Q: The target is an AFG1-like ATPase from Paraburkholderia, possibly a single domain of it: MIHFDGARDYRFGGEQAQMPHFFAPLDAATREALLRIFVRYEGSETLDPVTVSAAGRPFVARAAGAALLWADFENLCVASRSHLDYLDLAEQWHGLILDNVRNEWLSTSHTLQRLIWLVDIFYDRKRALFIASDEPIETALSGLQGAHDLSRTLSRLADMQSRAYRNTLDGTREVSADTPADALDDPA

The starting binder is this nanobody: QVQLQESGGGLVMTGGSLRLSCAVSGRTSSVKIMAWFRQAPGKEREFVSGMKWKNGITYSADSVKDRFTISRDKTKNTVYLQMNSLKPEDTAVYYCAARVGVYLGSFGDLEAYDYWGQGTQVTVSS

Predicted complex (target, then binder):
């Protein structure tokens, strides 16, 4: 089991997920860590709250950059939404900071189901997911449930932290690595 | 493959206005973000303004946010940069860029743009 102990040099490390994606508890240090993540990928200029929409249903996000959305769990999973909302979010955004995940909400079966849908959809689309919660999200989910269904969700959350998964997200533009030298000069 | 062609550059007096266009052709349905960058002589290419293609969210660099506006004509697959209150320091070659790949990168991350136009010169004189 991989333990997360706050800010880490491991974000540049080996074969496993070294940079923390999951943060607990919901305190000032977690807030600062989320801010650091957003600024790392988006810069500080897009930190203003903004109204965004999922499947035609608007909500206020804490921030929305070029690729990374920072939104409250209450707006995404406590609010009544279908799996179509998360498909639309994954089409619009390459990553999500899912903030303020509180234990009181996770114990509600409809809310838990929506979180499961969100994780499944973001995983299938190879999107980044960062989570801030009352207690470590893997611990909270392990404590809630029918092990079979949450086993898959927990496995996907763990895989989202792997280096292989992150190579499709975190600045590794090698997805197009063999682009010809004249790729930008292809008019003729 | 996506092709980008800028136009609309030229010489303009300080305080004047200019509108740049970027014609987008090829596999335009794959475009995630369109952006304008600029490069003055001897300087690094820098972000000017960007737009998320699907939802229309825009962002402009602080140095231009009150003066430049990015927009799109959906029927013409053309992206515009309206530049008002031009200053000599806006003199540069302006480039249109497109992001089609799946990246976690800011609007200003040069390496997150897969296709680039050839540039159009803007010169602001006193």
């Amino acid at each position: 089991m991989i333990h997360f102990d706050g800010a880490r040099d491991y974000r540049f490390g080996g074969e496993q997920a070294q940079m923390p994606h999951f943060f607990a508890p919901l305190d000032a240090a977690t807030r600062e860590a989320l801010l650091r993540i957003f600024v790392r990928y988006e810069g500080s200029e897009t930190l203003d709250p903004v109204t965004v929409s999922a499947a035609g249903r608007p909500f206020v996000a804490r921030a929305a950059g070029a690729a990374l959305l920072w939104a409250d769990f209450e707006n995404l999973c406590v609010a009544s939404r279908s799996h179509l909302d998360y498909l639309d979010l994954a089409e619009q955004w390459h990553g999500l900071i899912l903030d303020n995940v509180r234990n009181e909400w996770l114990s509600t079966s409809h809310t838990l189901q929506r979180l499961i849908w969100l994780v499944d959809i973001f995983y299938d689309r190879k999107r980044a997911l960062f989570i801030a919660s009352d207690e470590p999200i893997e611990t909270a989910l392990s404590g809630l449930q029918g092990a079979h269904d949450l086993s898959r969700t927990l496995s996907r959350l763990a895989d989202m932290q792997s280096r292989a998964y992150r190579n499709t997200l975190d600045g590794t533009r090698e997805v197009s690595a063999d682009t010809p030298a004249d790729a930008l000069d292809d008019p003729a | 493959q996506v092709q980008l062609q800028e136009s609309g550059g030229g010489l303009v007096m300080t305080g004047g206005s200019l509108r740049l266009s970027c014609a987008v052709s090829g596999r335009t349905s794959s475009v995630k973000i369109m952006a304008w960058f600029r490069q003055a002589p001897g300087k690094e290419r820098e972000f000017v303004s960007g737009m998320k293609w699907k939802n229309g969210i825009t962002y402009s660099a602080d140095s231009v946010k009150d003066r430049f506006t990015i927009s799109r004509d959906k029927t013409k697959n053309t992206v515009y940069l309206q530049m008002n209150s031009l200053k000599p320091e806006d003199t540069a070659v302006y480039y249109c860029a497109a992001r089609v790949g799946v990246y976690l990168g800011s609007f200003g991350d040069l390496e997150a743009y897969d296709y680039w136009g050839q540039g159009t010169q803007v010169t602001v004189s006193s």

How does it sit?

A: Its CDR3 lays Leu104 against the target's Tyr41, Leu68 and His94, and Phe107 against Gly65 and Ala66. Lys32 in CDR1 and Lys54 in CDR2 form salt bridges with the target's Glu91 and Asp88, respectively. Numbering is sequential along each chain, not by an antibody scheme. All structures and outcomes are computed, not measured, with each effect judged by comparing predicted interfaces.

Q: What does I57Q/E111P do?

A: Binder Ile57 grazes target Val52 and Trp93, and Glu111's backbone hydrogen-bonds to target Arg173. The candidate ranks level with the template, the best design so far, which is retained. Gln57 bonds to the backbone of target Ala64 while Pro111 has no lasting contact, perhaps an even trade.

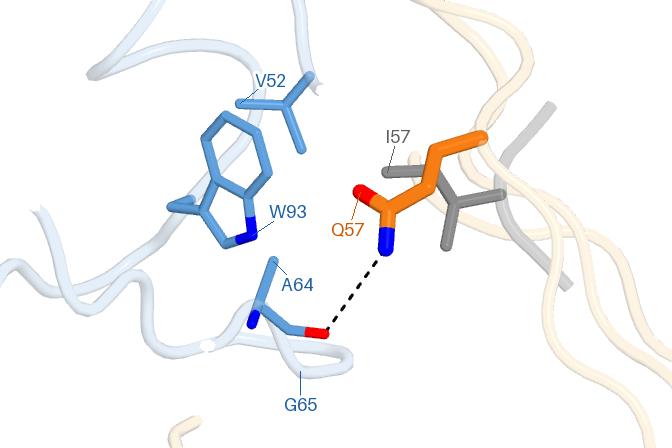
I57Q beside target Val52, Ala64 and Trp93, with the old side chain gray, the new one orange and the target blue. Here and below, any dashes link polar atoms that lie close in one sampled model; the text goes by what most predictions agree on, which may be fewer bonds.

Q: And Y59R/F107S?

A: Binder Tyr59 rests on target Glu45 and Thr46, and Phe107 on Gly65 and Ala66. Predicted affinity falls sharply. No reliable pose emerges; losing both aromatic surfaces may be why.

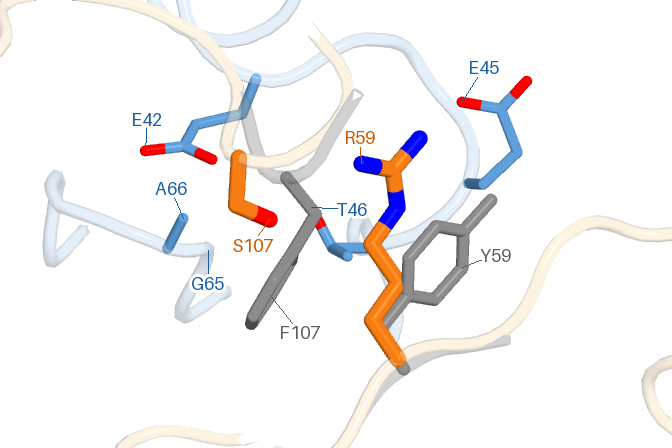
Y59R/F107S laid onto the template's pose, near target Glu45, Thr46, Gly65 and Ala66.

Q: What about V102L/Y103L in CDR3?

A: Val102 lies against target His94, while Tyr103 bonds to it through the backbone and touches target Arg173. The ranking holds steady. In a shifted pose, Leu102 takes over the His94 bond and Leu103 meets target Gly171, which may compensate.

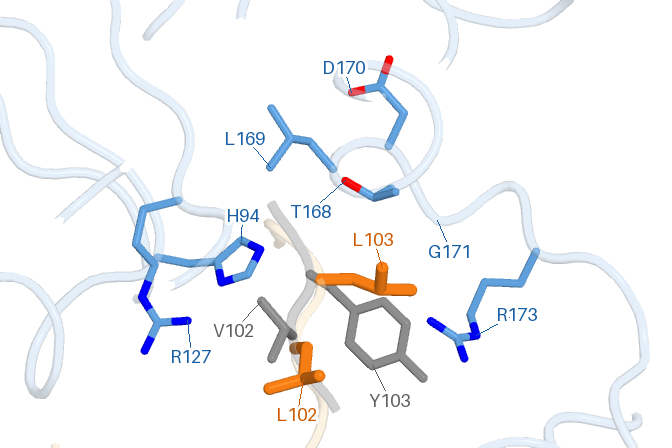
V102L/Y103L with target His94, Gly171 and Arg173.

Q: Does V31T matter?

A: Val31, in CDR1, has no stable target contact. Predicted affinity is essentially unchanged. The pose moves, but threonine finds no partner either.

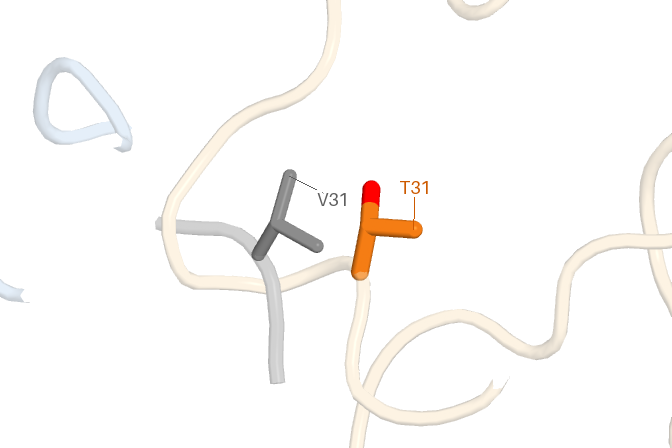
V31T, with no target residue near enough to draw.

Q: How does R99F fare?

A: Arg99, in CDR3, only brushes target Ala66 and Ala67. This candidate is expected to be a much weaker binder. It cannot be placed with confidence, and such light contacts do not explain the loss, though a rigid ring might disturb the loop.

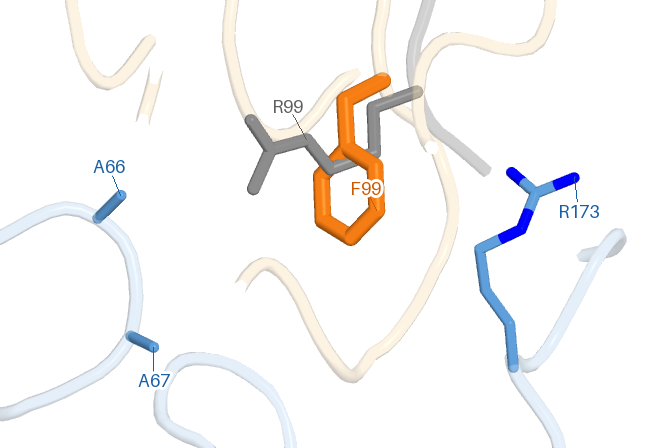
R99F near target Ala66, Ala67 and Arg173.

Q: What happens with V31T/K54R?

A: Binder Val31 has no steady partner, and Lys54 pairs with target Asp88. The candidate ranks higher and becomes the template. In an adjusted pose, Arg54 keeps the salt bridge and also reaches target Asp185. Since V31T alone is neutral, arginine probably supplies the gain, its broad charged tip suiting this acidic patch.

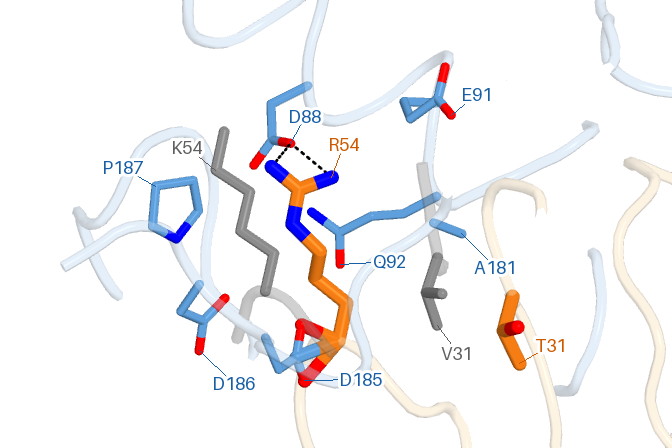
V31T/K54R with target Asp88, Gln92 and Asp185.

Q: And R54Y/G105I?

A: Binder Arg54 meets those aspartates, while Gly105 in CDR3 skims target Tyr41, Ala66 and Ala67. The pair ranks far lower, without a dependable pose. Lost charge, crowding by isoleucine, or both could be responsible.

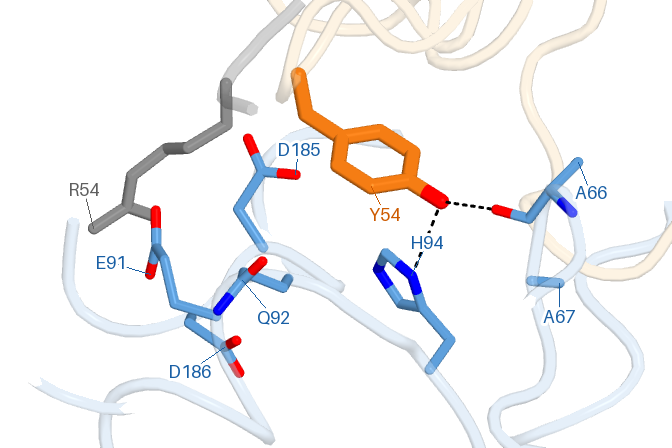
R54Y near target Glu91, Gln92 and Asp185.

Q: What comes of S29F/F107W?

A: Ser29 in CDR1 makes no lasting contact, and binder Phe107 covers target Gly65 and Ala66. Predicted affinity rises, and both changes are carried forward. Phe29 remains unengaged, Trp107 covers the same residues, and binder Lys52 and Arg54 gain packing against target Ala66 and Gln92. A wider ring may suit that small-residue surface, but neither change appears alone.

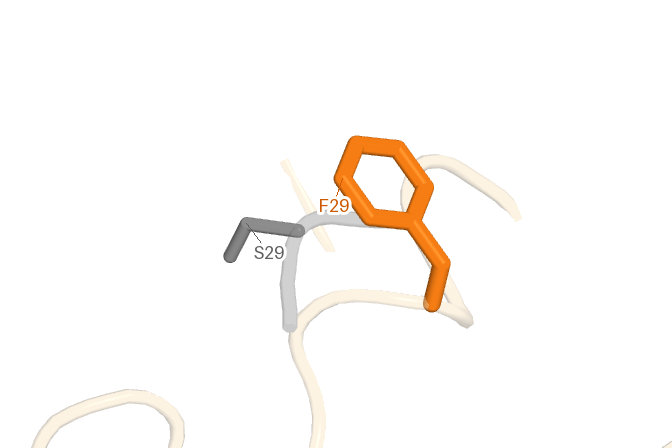
S29F, with the old binder laid onto the new pose and no target residue close enough to show.

Q: How about K32A/D109G?

A: Here binder Lys32 just grazes target Glu91, and Asp109 in CDR3 has no steady partner. A far weaker binder is expected. Neither replacement engages the target, the pose shifts, and binder Val102 loses packing on target Glu91 and Trp93. The damage may be indirect, through loop shape.

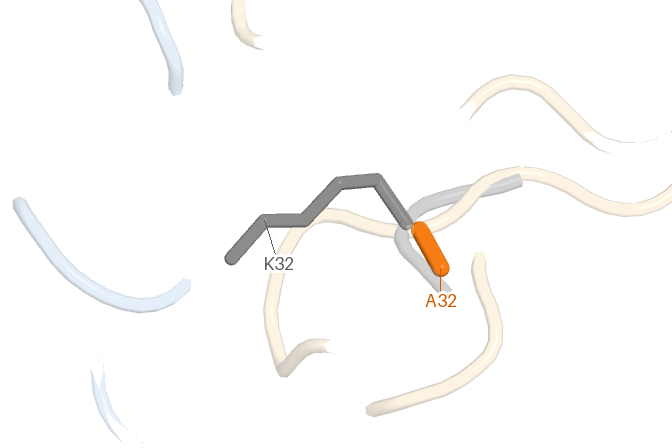
K32A, with the old binder laid onto the new pose and no target residue within drawing range.

Q: What does K52R do?

A: Lys52, in CDR2, hydrogen-bonds to the target backbone at Ala66 and Gln92 and leans on Ala66 and Trp93. This candidate ranks higher and takes over as template. Arg52 keeps those bonds and adds the backbone of target Gly65, plausibly because arginine can donate to carbonyls over a wider span. As the pose shifts, binder Arg99 also bonds to Ala66's backbone.

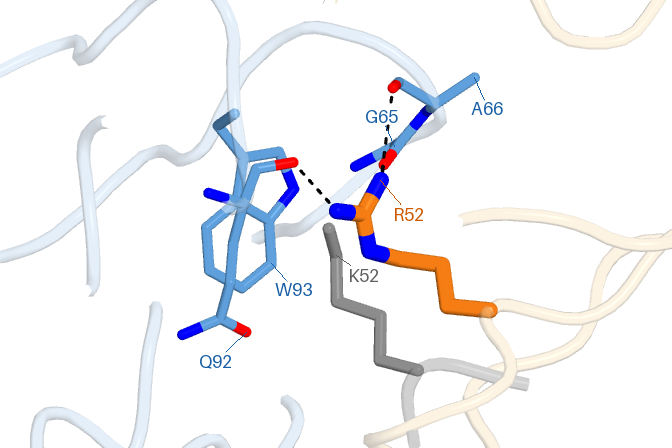
K52R among target Gly65, Ala66, Gln92 and Trp93.

Q: And G101R?

A: Gly101, in CDR3, lightly touches target Glu174 and Val175. Predicted affinity hardly moves, so the template stays. The arginine merely brushes target Arg173 and Val175, apparently adding little.

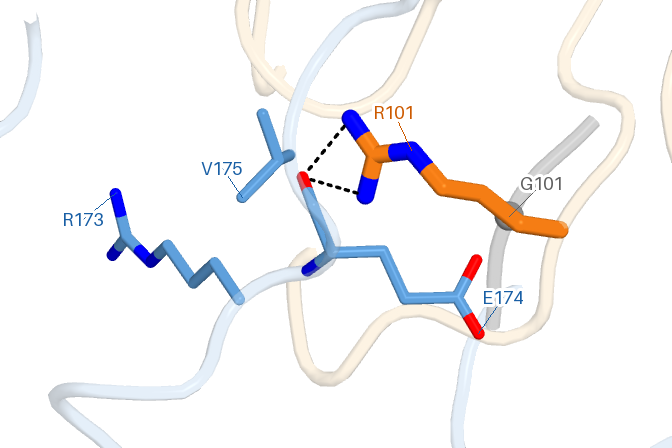
G101R beside target Arg173, Glu174 and Val175.

Q: What of R52Y/I57L?

A: Binder Arg52 holds its backbone bonds, and Ile57 rests on target Val50. Predicted affinity falls steeply, and no trustworthy pose remains. Tyrosine cannot reproduce arginine's bonding, a likely cause, although Leu57 may contribute.

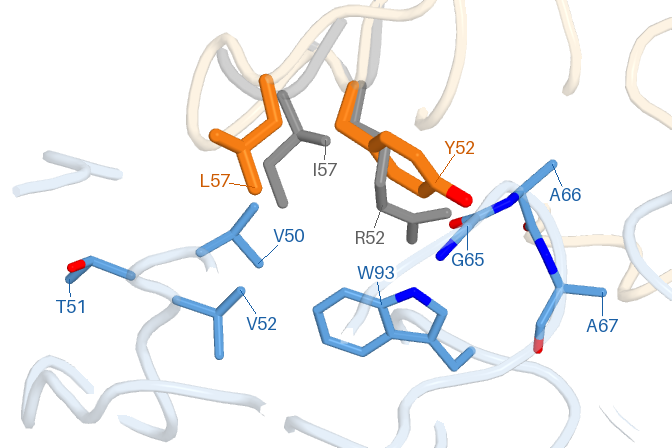
R52Y/I57L laid onto the template's pose, near target Val50, Gly65, Ala66 and Trp93.

Q: How does V102I/L104V compare?

A: Binder Val102 sits against target Trp93, His94 and Arg127 and pairs backbones with Glu174; Leu104 contacts target Tyr41, Leu68 and His94. It ranks about the same. Ile102 keeps His94, Arg127 and the backbone bond, while Val104 gives up Leu68. Similar aliphatic side chains seem to preserve enough packing.

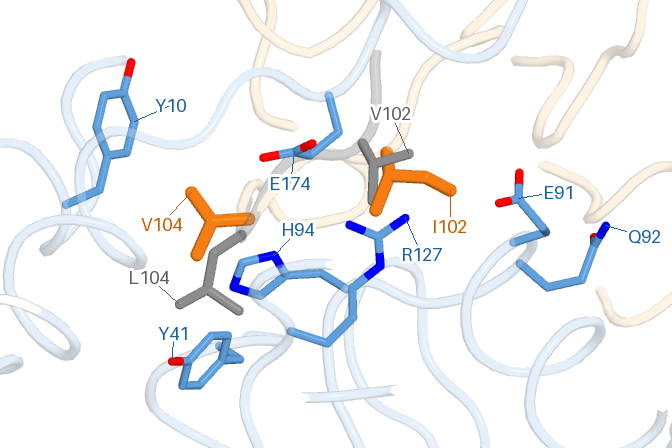
V102I/L104V with target Tyr41, His94, Arg127 and Glu174.

Q: And K32P/S106N?

A: Binder Lys32 now salt-bridges target Glu91 and bonds to Ser176. Binder Ser106 pairs backbones with target Tyr41 and touches Glu42. The candidate ranks lower. Of these contacts only Glu42 survives, so lost polar bonds at either site could explain it.

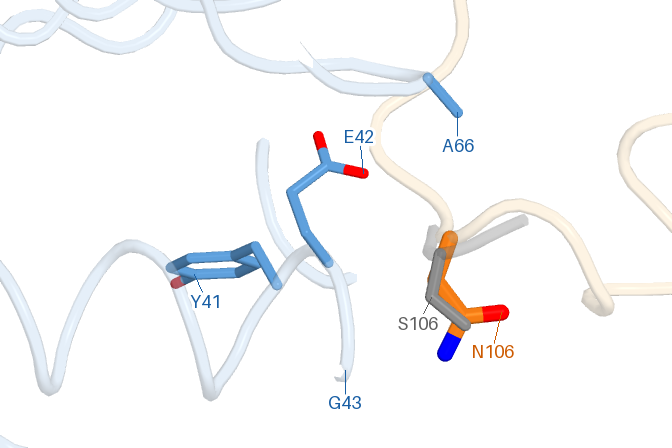
S106N beside target Tyr41 and Glu42.

Q: What follows from F29Y/R99K?

A: Binder Phe29 grazes target Asp182, and Arg99 bonds to the backbone of target Ala66. This is expected to be a weaker binder. Lys99 keeps the bond and Tyr29 has no stable contact, so the contacts offer little explanation.

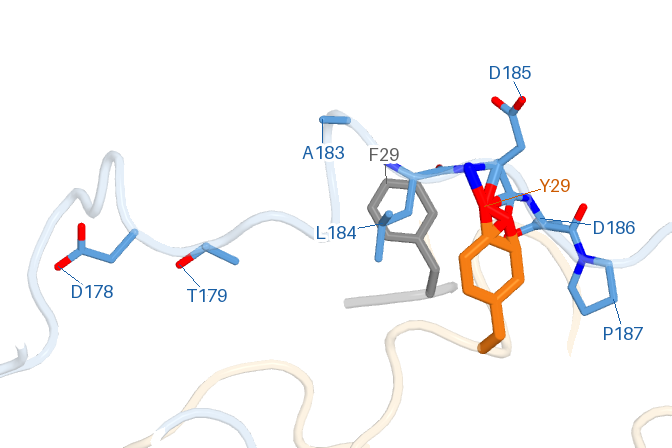
F29Y near target Asp178, Ala183 and Asp185.

Q: And V102I/G105A?

A: Binder Val102 sits by target Trp93, His94 and Arg127, and Gly105 skims target Tyr41, Ala66 and Ala67. The candidate ranks alongside the template and is not kept. Ile102 trades Trp93 for target Glu91, and Ala105 makes the same light contacts, suggesting that a methyl group fits.

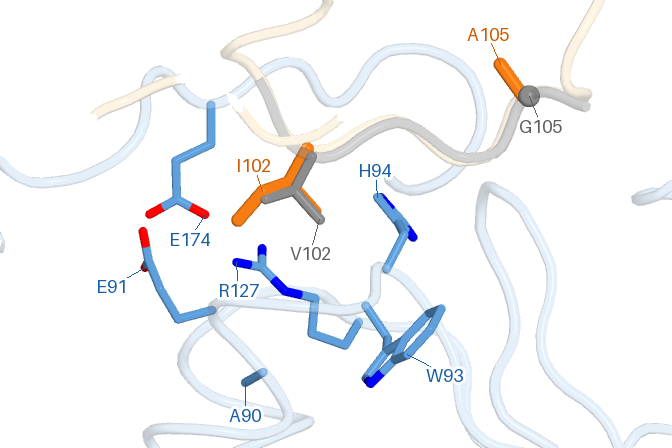
V102I/G105A with target Glu91, His94, Arg127 and Glu174.

Q: Which design is best overall?

A: The one carrying S29F/V31T/K52R/K54R/F107W, which ranks far higher than the start and has a confidently predicted interface: QVQLQESGGGLVMTGGSLRLSCAVSGRTFSTKIMAWFRQAPGKEREFVSGMRWRNGITYSADSVKDRFTISRDKTKNTVYLQMNSLKPEDTAVYYCAARVGVYLGSWGDLEAYDYWGQGTQVTVSS

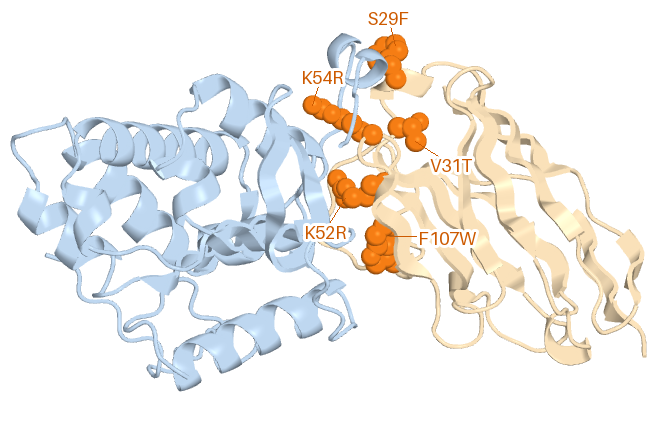
The final complex, with the target pale blue, the binder pale orange and side chains that differ from the start as orange spheres.

Q: What does this target want from a binder?

A: The predictions favor arginines in CDR2: Arg52 for the target backbone at Gly65, Ala66 and Gln92, and Arg54 for target Asp88. In CDR3 they favor an aromatic at 107 over target Gly65 and Ala66, aliphatic side chains at 102 and 104 around target His94, and probably a small residue at 105.

They also favor keeping the binder's Lys32 near target Glu91, Ser106 against target Tyr41, and Arg99 near target Ala66. Phenylalanine at binder position 99 is the clearest thing to avoid. Tyrosine at 52 or 54, isoleucine at 105, serine at 107 and removal of Lys32 also look unfavorable, though each is seen only alongside another change.